User: The target is a YlxR domain-containing protein from Chloroflexota, possibly just one domain of it, and the site is a helical surface. The binder is a nanobody.

Target sequence: MYQTKHIPIRTCVGCGAKEPQKNFIKIIRTKEKSIVIKLNNISDKDKSEGRSVYLCRSFNCWTEAIKKGKIERNIKANLSDKDKIIISEYMAKYRL

Starting nanobody: QVQLQESGGGLVQAGGSLRLSCAASGIILRENMVAWYRQTPGKQRERIAIIDFFGYTSYVDSVKGRFTISRDDAKNTMYLQMNSLIPEDTAVYYCNLEPEGRGRNKEFWGRGTQVTVSS

How do they meet?

Expert: The nanobody's CDR1 and CDR2 lie against target Lys84, Ile85, Ser88, Glu89 and Ala92, with CDR2 also reaching Thr63 and Ile66. Framework Arg47 forms a salt bridge with target Glu89. Numbering is sequential along each chain, not an antibody scheme. All structures and binding effects here are computed predictions, not measurements.

User: Each round alters the best design so far. What do F53Y, Y56Q and E100F do?

Expert: They are predicted to weaken binding sharply. In CDR2, Phe53 rests on target Ser88 and Ala92, and Tyr56 on Lys84, while CDR3's Glu100 only grazes Lys93. The variant has no reliable placement, so its new contacts are unknown. Losing the ring at 56 could matter, but the three effects can't be separated.

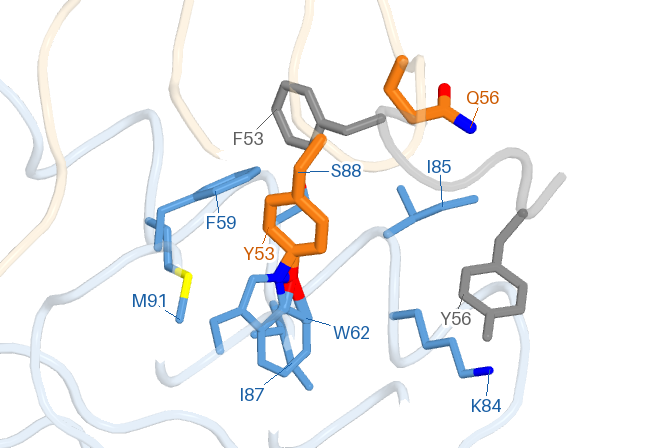
F53Y and Y56Q near target Lys84, Ser88 and Met91, with old side chains gray, new ones orange and target residues blue. The close-ups each come from a single predicted structure, whose polar contacts are dashed; the description keeps to bonds found in a majority of the models.

User: What about M33F with Y56W?

Expert: Predicted affinity decreases greatly. CDR1's flexible Met33 fits against target Ile85, Ser88 and Glu89. A rigid phenylalanine there, or a larger ring beside target Lys84, may crowd the helix, though the modelled complex is too uncertain to tell.

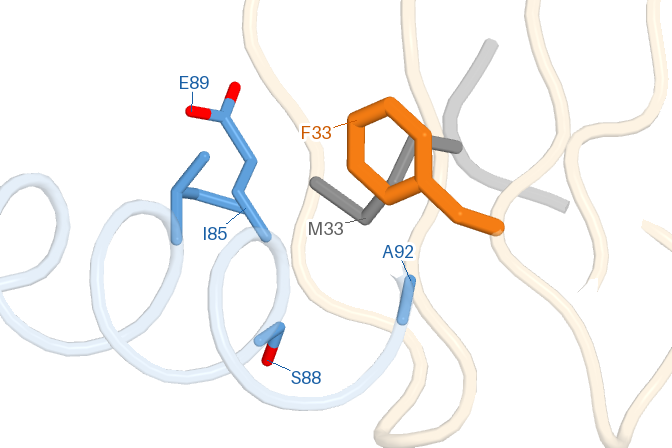
M33F beside target Ile85, Ser88 and Glu89.

User: And D52S with F54I?

Expert: The pair underperforms in silico by a wide margin, with no dependable binding mode. CDR2's Asp52 touches target Ile85 and hydrogen-bonds to Ser88, while Phe54 covers target Thr63 and Ile66. Serine may be too short for that bond, and isoleucine lacks the ring's broad face.

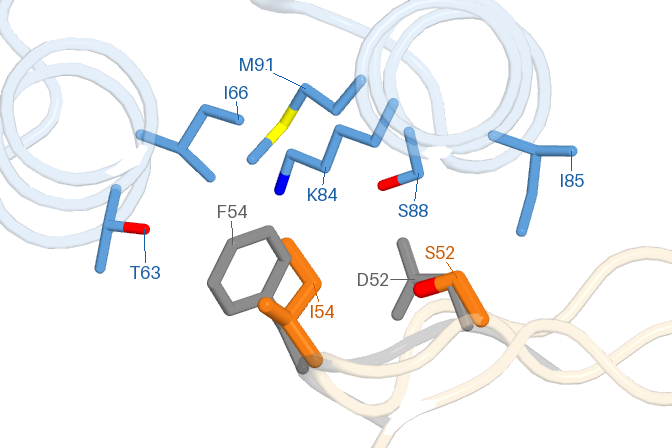
D52S and F54I laid onto the earlier pose, near target Thr63, Ile66 and Ser88.

User: How do E31I, F54A and G101W fare?

Expert: They are predicted to weaken binding severely, and the docking becomes uncertain. CDR1's Glu31 only brushes target Arg95, and CDR3's Gly101 has no steady partner. Alanine at 54 removes the ring that meets target Thr63 and Ile66, a plausible but unisolated cause.

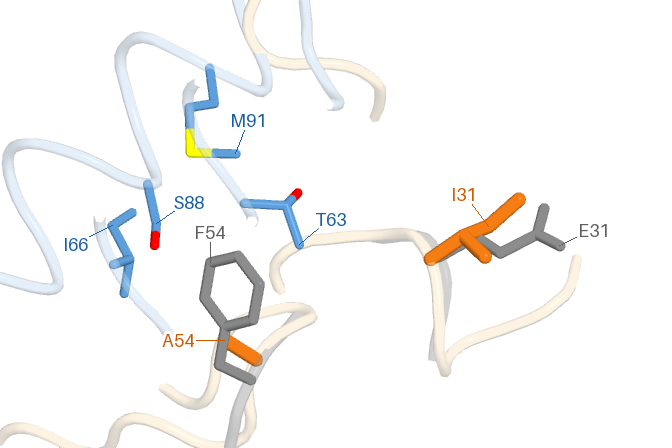
F54A and E31I laid onto the earlier pose, with target Thr63 and Ile66.

User: What happens with I50V, F53S and Y56M?

Expert: Predicted affinity decreases steeply. All three trim CDR2 side chains that lie on the target: Ile50 on Ile85, Phe53 on Ser88 and Ala92, and Tyr56 on Lys84. No trustworthy arrangement emerges, perhaps because too much nonpolar surface disappears.

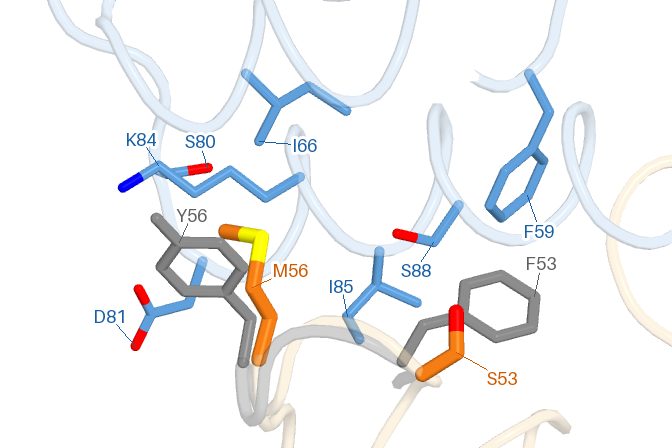
Y56M and F53S laid onto the earlier pose, near target Lys84, Ile85 and Ser88.

User: And F53L with G101S?

Expert: This variant strongly underperforms in silico and finds no clear orientation. Leucine keeps position 53 hydrophobic but may fit target Ser88 and Ala92 less well than a flat ring. Gly101 has no lasting contact to lose, though serine could restrict the loop's shape.

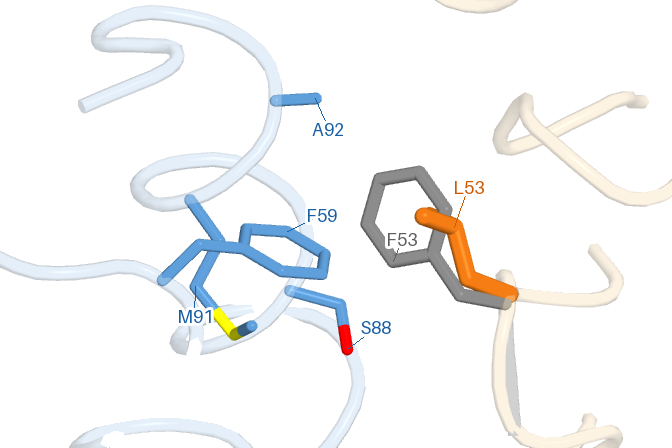
F53L laid onto the earlier pose, beside target Ser88 and Ala92.

User: What do D52I and P99A do?

Expert: Together they are predicted to weaken binding greatly, leaving the interface unresolved. Isoleucine's side chain cannot make Asp52's hydrogen bond to target Ser88. Pro99 only skims target Ala92 and Lys93, but replacing it may also loosen CDR3.

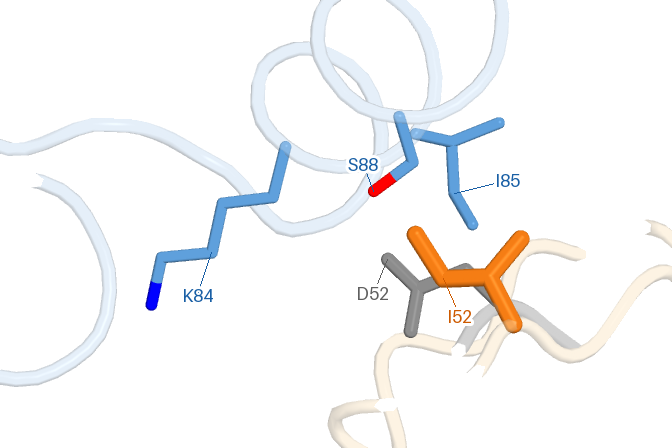
D52I laid onto the earlier pose, beside target Ile85 and Ser88.

User: How about F53Y, T57N and S58L?

Expert: There is a large decrease in predicted affinity. In CDR2, Thr57 lightly touches target Asp81 and Ile85, and Ser58 lightly touches Lys82 and Ile85. Tyrosine adds a hydroxyl to the ring facing target Ser88 and Ala92. As in the first round, F53Y comes with other substitutions and no credible complex, so its role stays open.

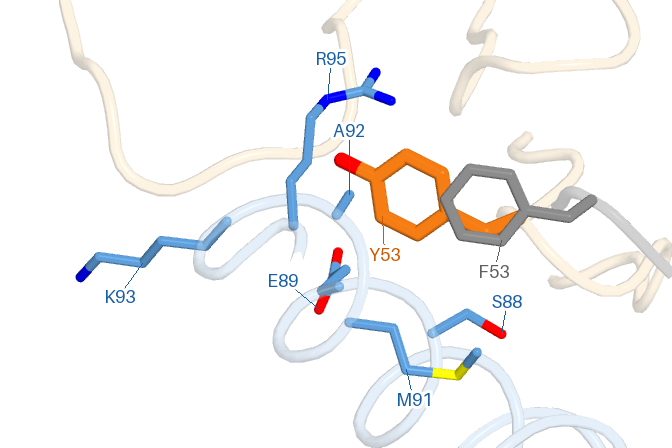
F53Y laid onto the earlier pose, near target Ser88, Met91 and Ala92.

User: And F54W, Y56R and G101K?

Expert: The trio heavily underperforms in silico, without a settled position on the target. Tryptophan may be too large for Phe54's place on target Thr63 and Ile66. Arginine replaces Tyr56's ring with a positive charge that target Lys84 could repel, and lysine at 101 adds another near a lysine-rich site.

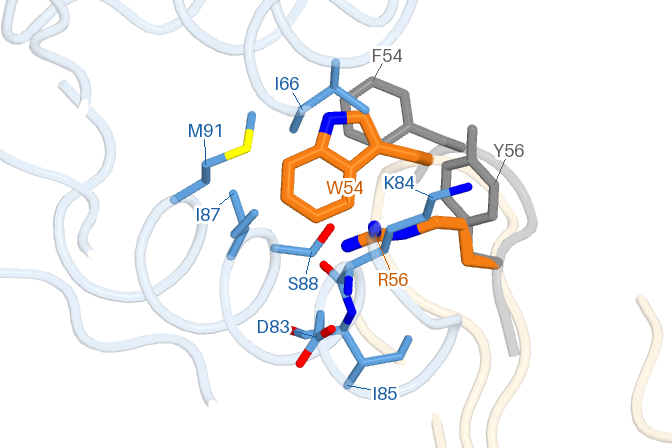
F54W and Y56R laid onto the earlier pose, near target Ile66 and Lys84.

User: What about F54R with G101R?

Expert: Binding is predicted to weaken drastically, and no convincing fit remains. Arginine at 54 puts charge where a nonpolar ring meets target Thr63 and Ile66, probably a poor exchange. Position 101 starts without a stable contact, so its share is unclear.

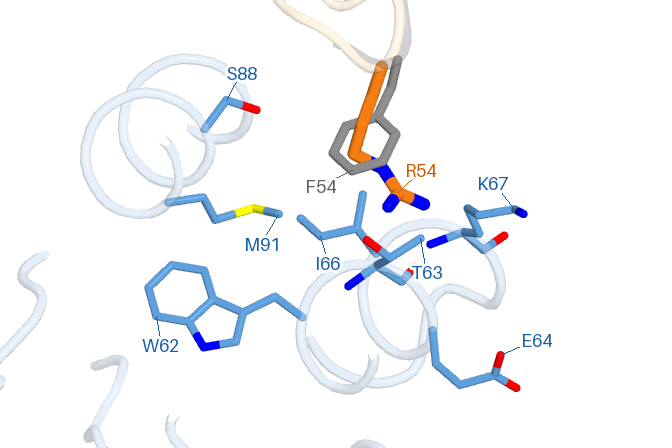
F54R laid onto the earlier pose, near target Thr63, Ile66 and Lys67.

User: What do E100V, R102G and R104P do?

Expert: Predicted affinity increases greatly, and this becomes the best design so far. All three are in CDR3. Glu100 only grazed target Lys93, whereas Val100 nestles against target Phe59 and Ala92, a nonpolar patch suited to valine. Neither arginine had a steady contact; now Gly102 brushes target Ala92, and Pro104 brushes Lys93.

Unchanged binder residues respond too. Gly101 gains a backbone-to-backbone hydrogen bond with target Ala92, Glu98 forms a salt bridge with Lys93, and Phe53 trades Ala92 for Met91. Glycine and proline may help reshape the loop, and shedding arginines may ease repulsion, but no single substitution can take the credit.

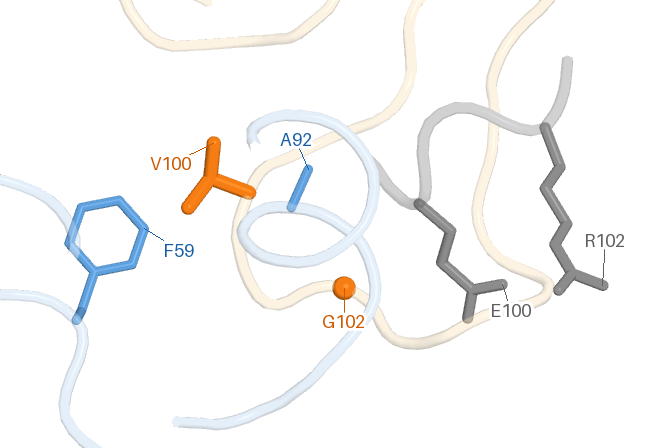
E100V and R102G near target Phe59 and Ala92, with the old binder laid onto the new pose.

User: On that design, how do D52I, T57L and G101S fare?

Expert: They underperform it in silico by a long way, with no reliable docking. Asp52's side-chain bond to target Ser88 is again impossible, and serine may disturb Gly101's new backbone bond to target Ala92. Thr57 has only slight contact with target Asp81 and Ile85 to lose.

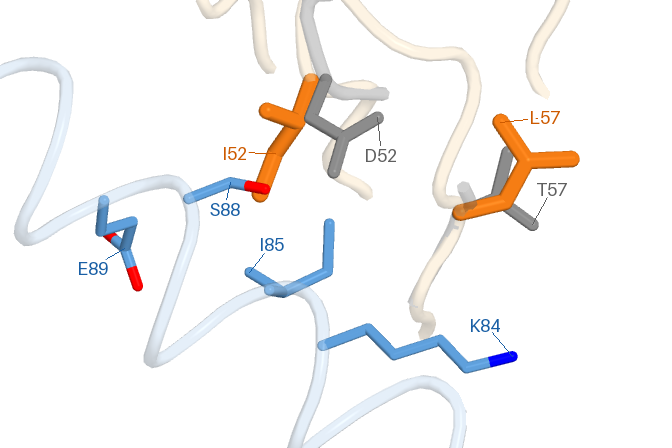
D52I and T57L laid onto the earlier pose, near target Ile85 and Ser88.

User: And I50Y with P104V?

Expert: These are predicted to weaken binding substantially, and the placement is doubtful. Ile50 makes a compact hydrophobic contact with target Ile85, where tyrosine may not fit. Pro104 hardly reaches target Lys93, but its ring may hold CDR3 in shape as valine cannot.

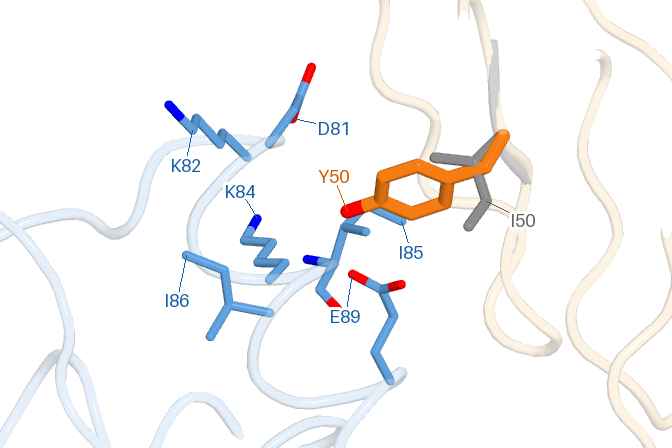
I50Y laid onto the earlier pose, near target Lys82, Ile85 and Glu89.

User: What about T57H and G101I?

Expert: Predicted affinity decreases sharply, and no well-defined complex forms. Thr57 sits at the fringe, by target Asp81 and Ile85. Gly101's backbone bonds directly to target Ala92, so a branched side chain could obstruct that close approach, although histidine may contribute as well.

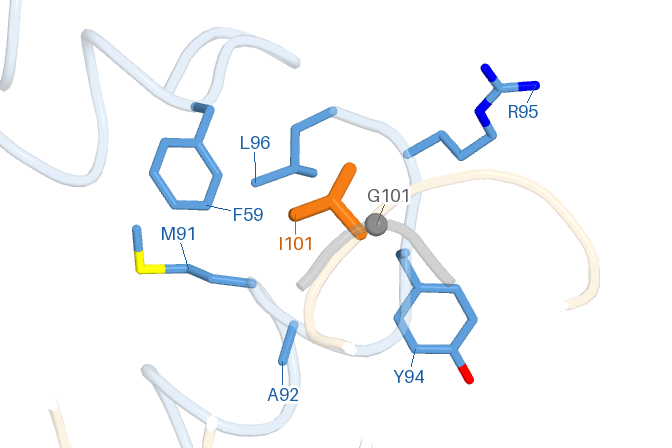
G101I laid onto the earlier pose, near target Phe59, Ala92 and Arg95.

User: How do D52E and Y56W do?

Expert: They markedly underperform in silico. Both keep their chemical class but grow: glutamate may overshoot Asp52's bond to target Ser88, and tryptophan may fit Lys84 less well than Tyr56 does. The model is too uncertain to confirm either idea.

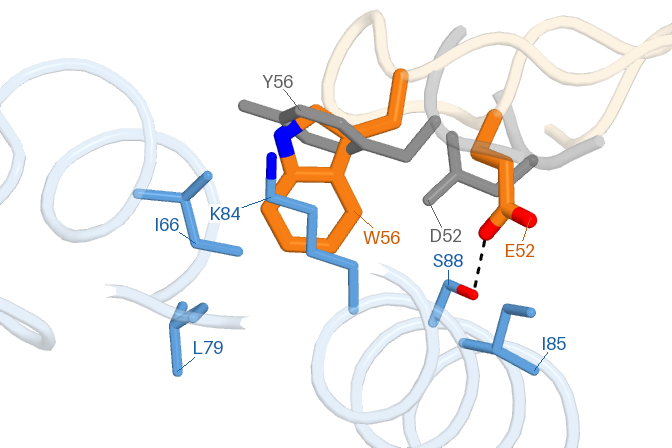
Y56W and D52E near target Lys84, Ile85 and Ser88.

User: And T57R with E98Y?

Expert: The pair is predicted to strengthen binding, and both substitutions are kept. Arg57 only skims target Asp81 and Ile85, as threonine did. CDR3's Glu98 had a salt bridge with target Lys93 but sat near the like-charged Glu89. Tyr98 gives up the bridge and lies against target Ala92 and Lys93. Less repulsion and added ring contact could explain the gain, though Arg57's part isn't isolated.

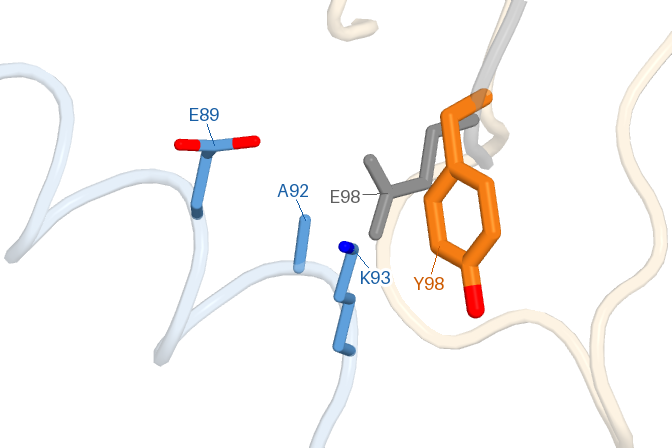
E98Y beside target Glu89, Ala92 and Lys93.

User: Which design is best overall?

Expert: The one carrying T57R, E98Y, E100V, R102G and R104P. It far outperforms the start in silico, with a confidently modelled interface.

Final nanobody: QVQLQESGGGLVQAGGSLRLSCAASGIILRENMVAWYRQTPGKQRERIAIIDFFGYRSYVDSVKGRFTISRDDAKNTMYLQMNSLIPEDTAVYYCNLYPVGGGPNKEFWGRGTQVTVSS

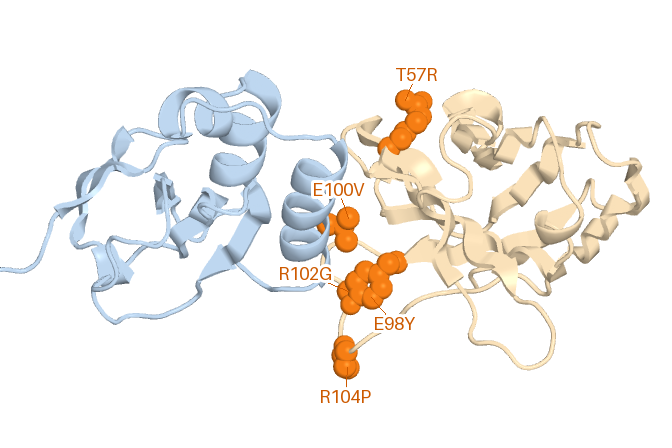
The final complex, with the target pale blue, the binder pale orange and side chains that differ from the start as orange spheres.

User: What does this target want from a binder?

Expert: The predictions favor nonpolar cover for its helices, with a few well-placed polar links. In CDR2, that means Ile50 on target Ile85, Asp52 bonded to Ser88, and aromatic rings: Phe53 on Phe59, Ser88 and Met91, Phe54 reaching Thr63, Ile66 and Met91, and Tyr56 on Lys84 and Ile85. The binder's flexible Met33 spans target Ser88, Glu89 and Ala92, and its Arg47 pairs with Glu89.

In CDR3, they favor an uncharged ring at 98 against target Ala92 and Lys93, a small hydrophobe at 100 against Phe59, and glycine at 101 for the backbone bond to Ala92, alongside Gly102 and Pro104.

They argue against a heavily charged CDR3, a side chain at 101, and resizing or changing the polarity of binder positions 33, 50, 52, 53, 54 and 56. Every round combines substitutions, so these preferences are inferred from groups rather than established one position at a time.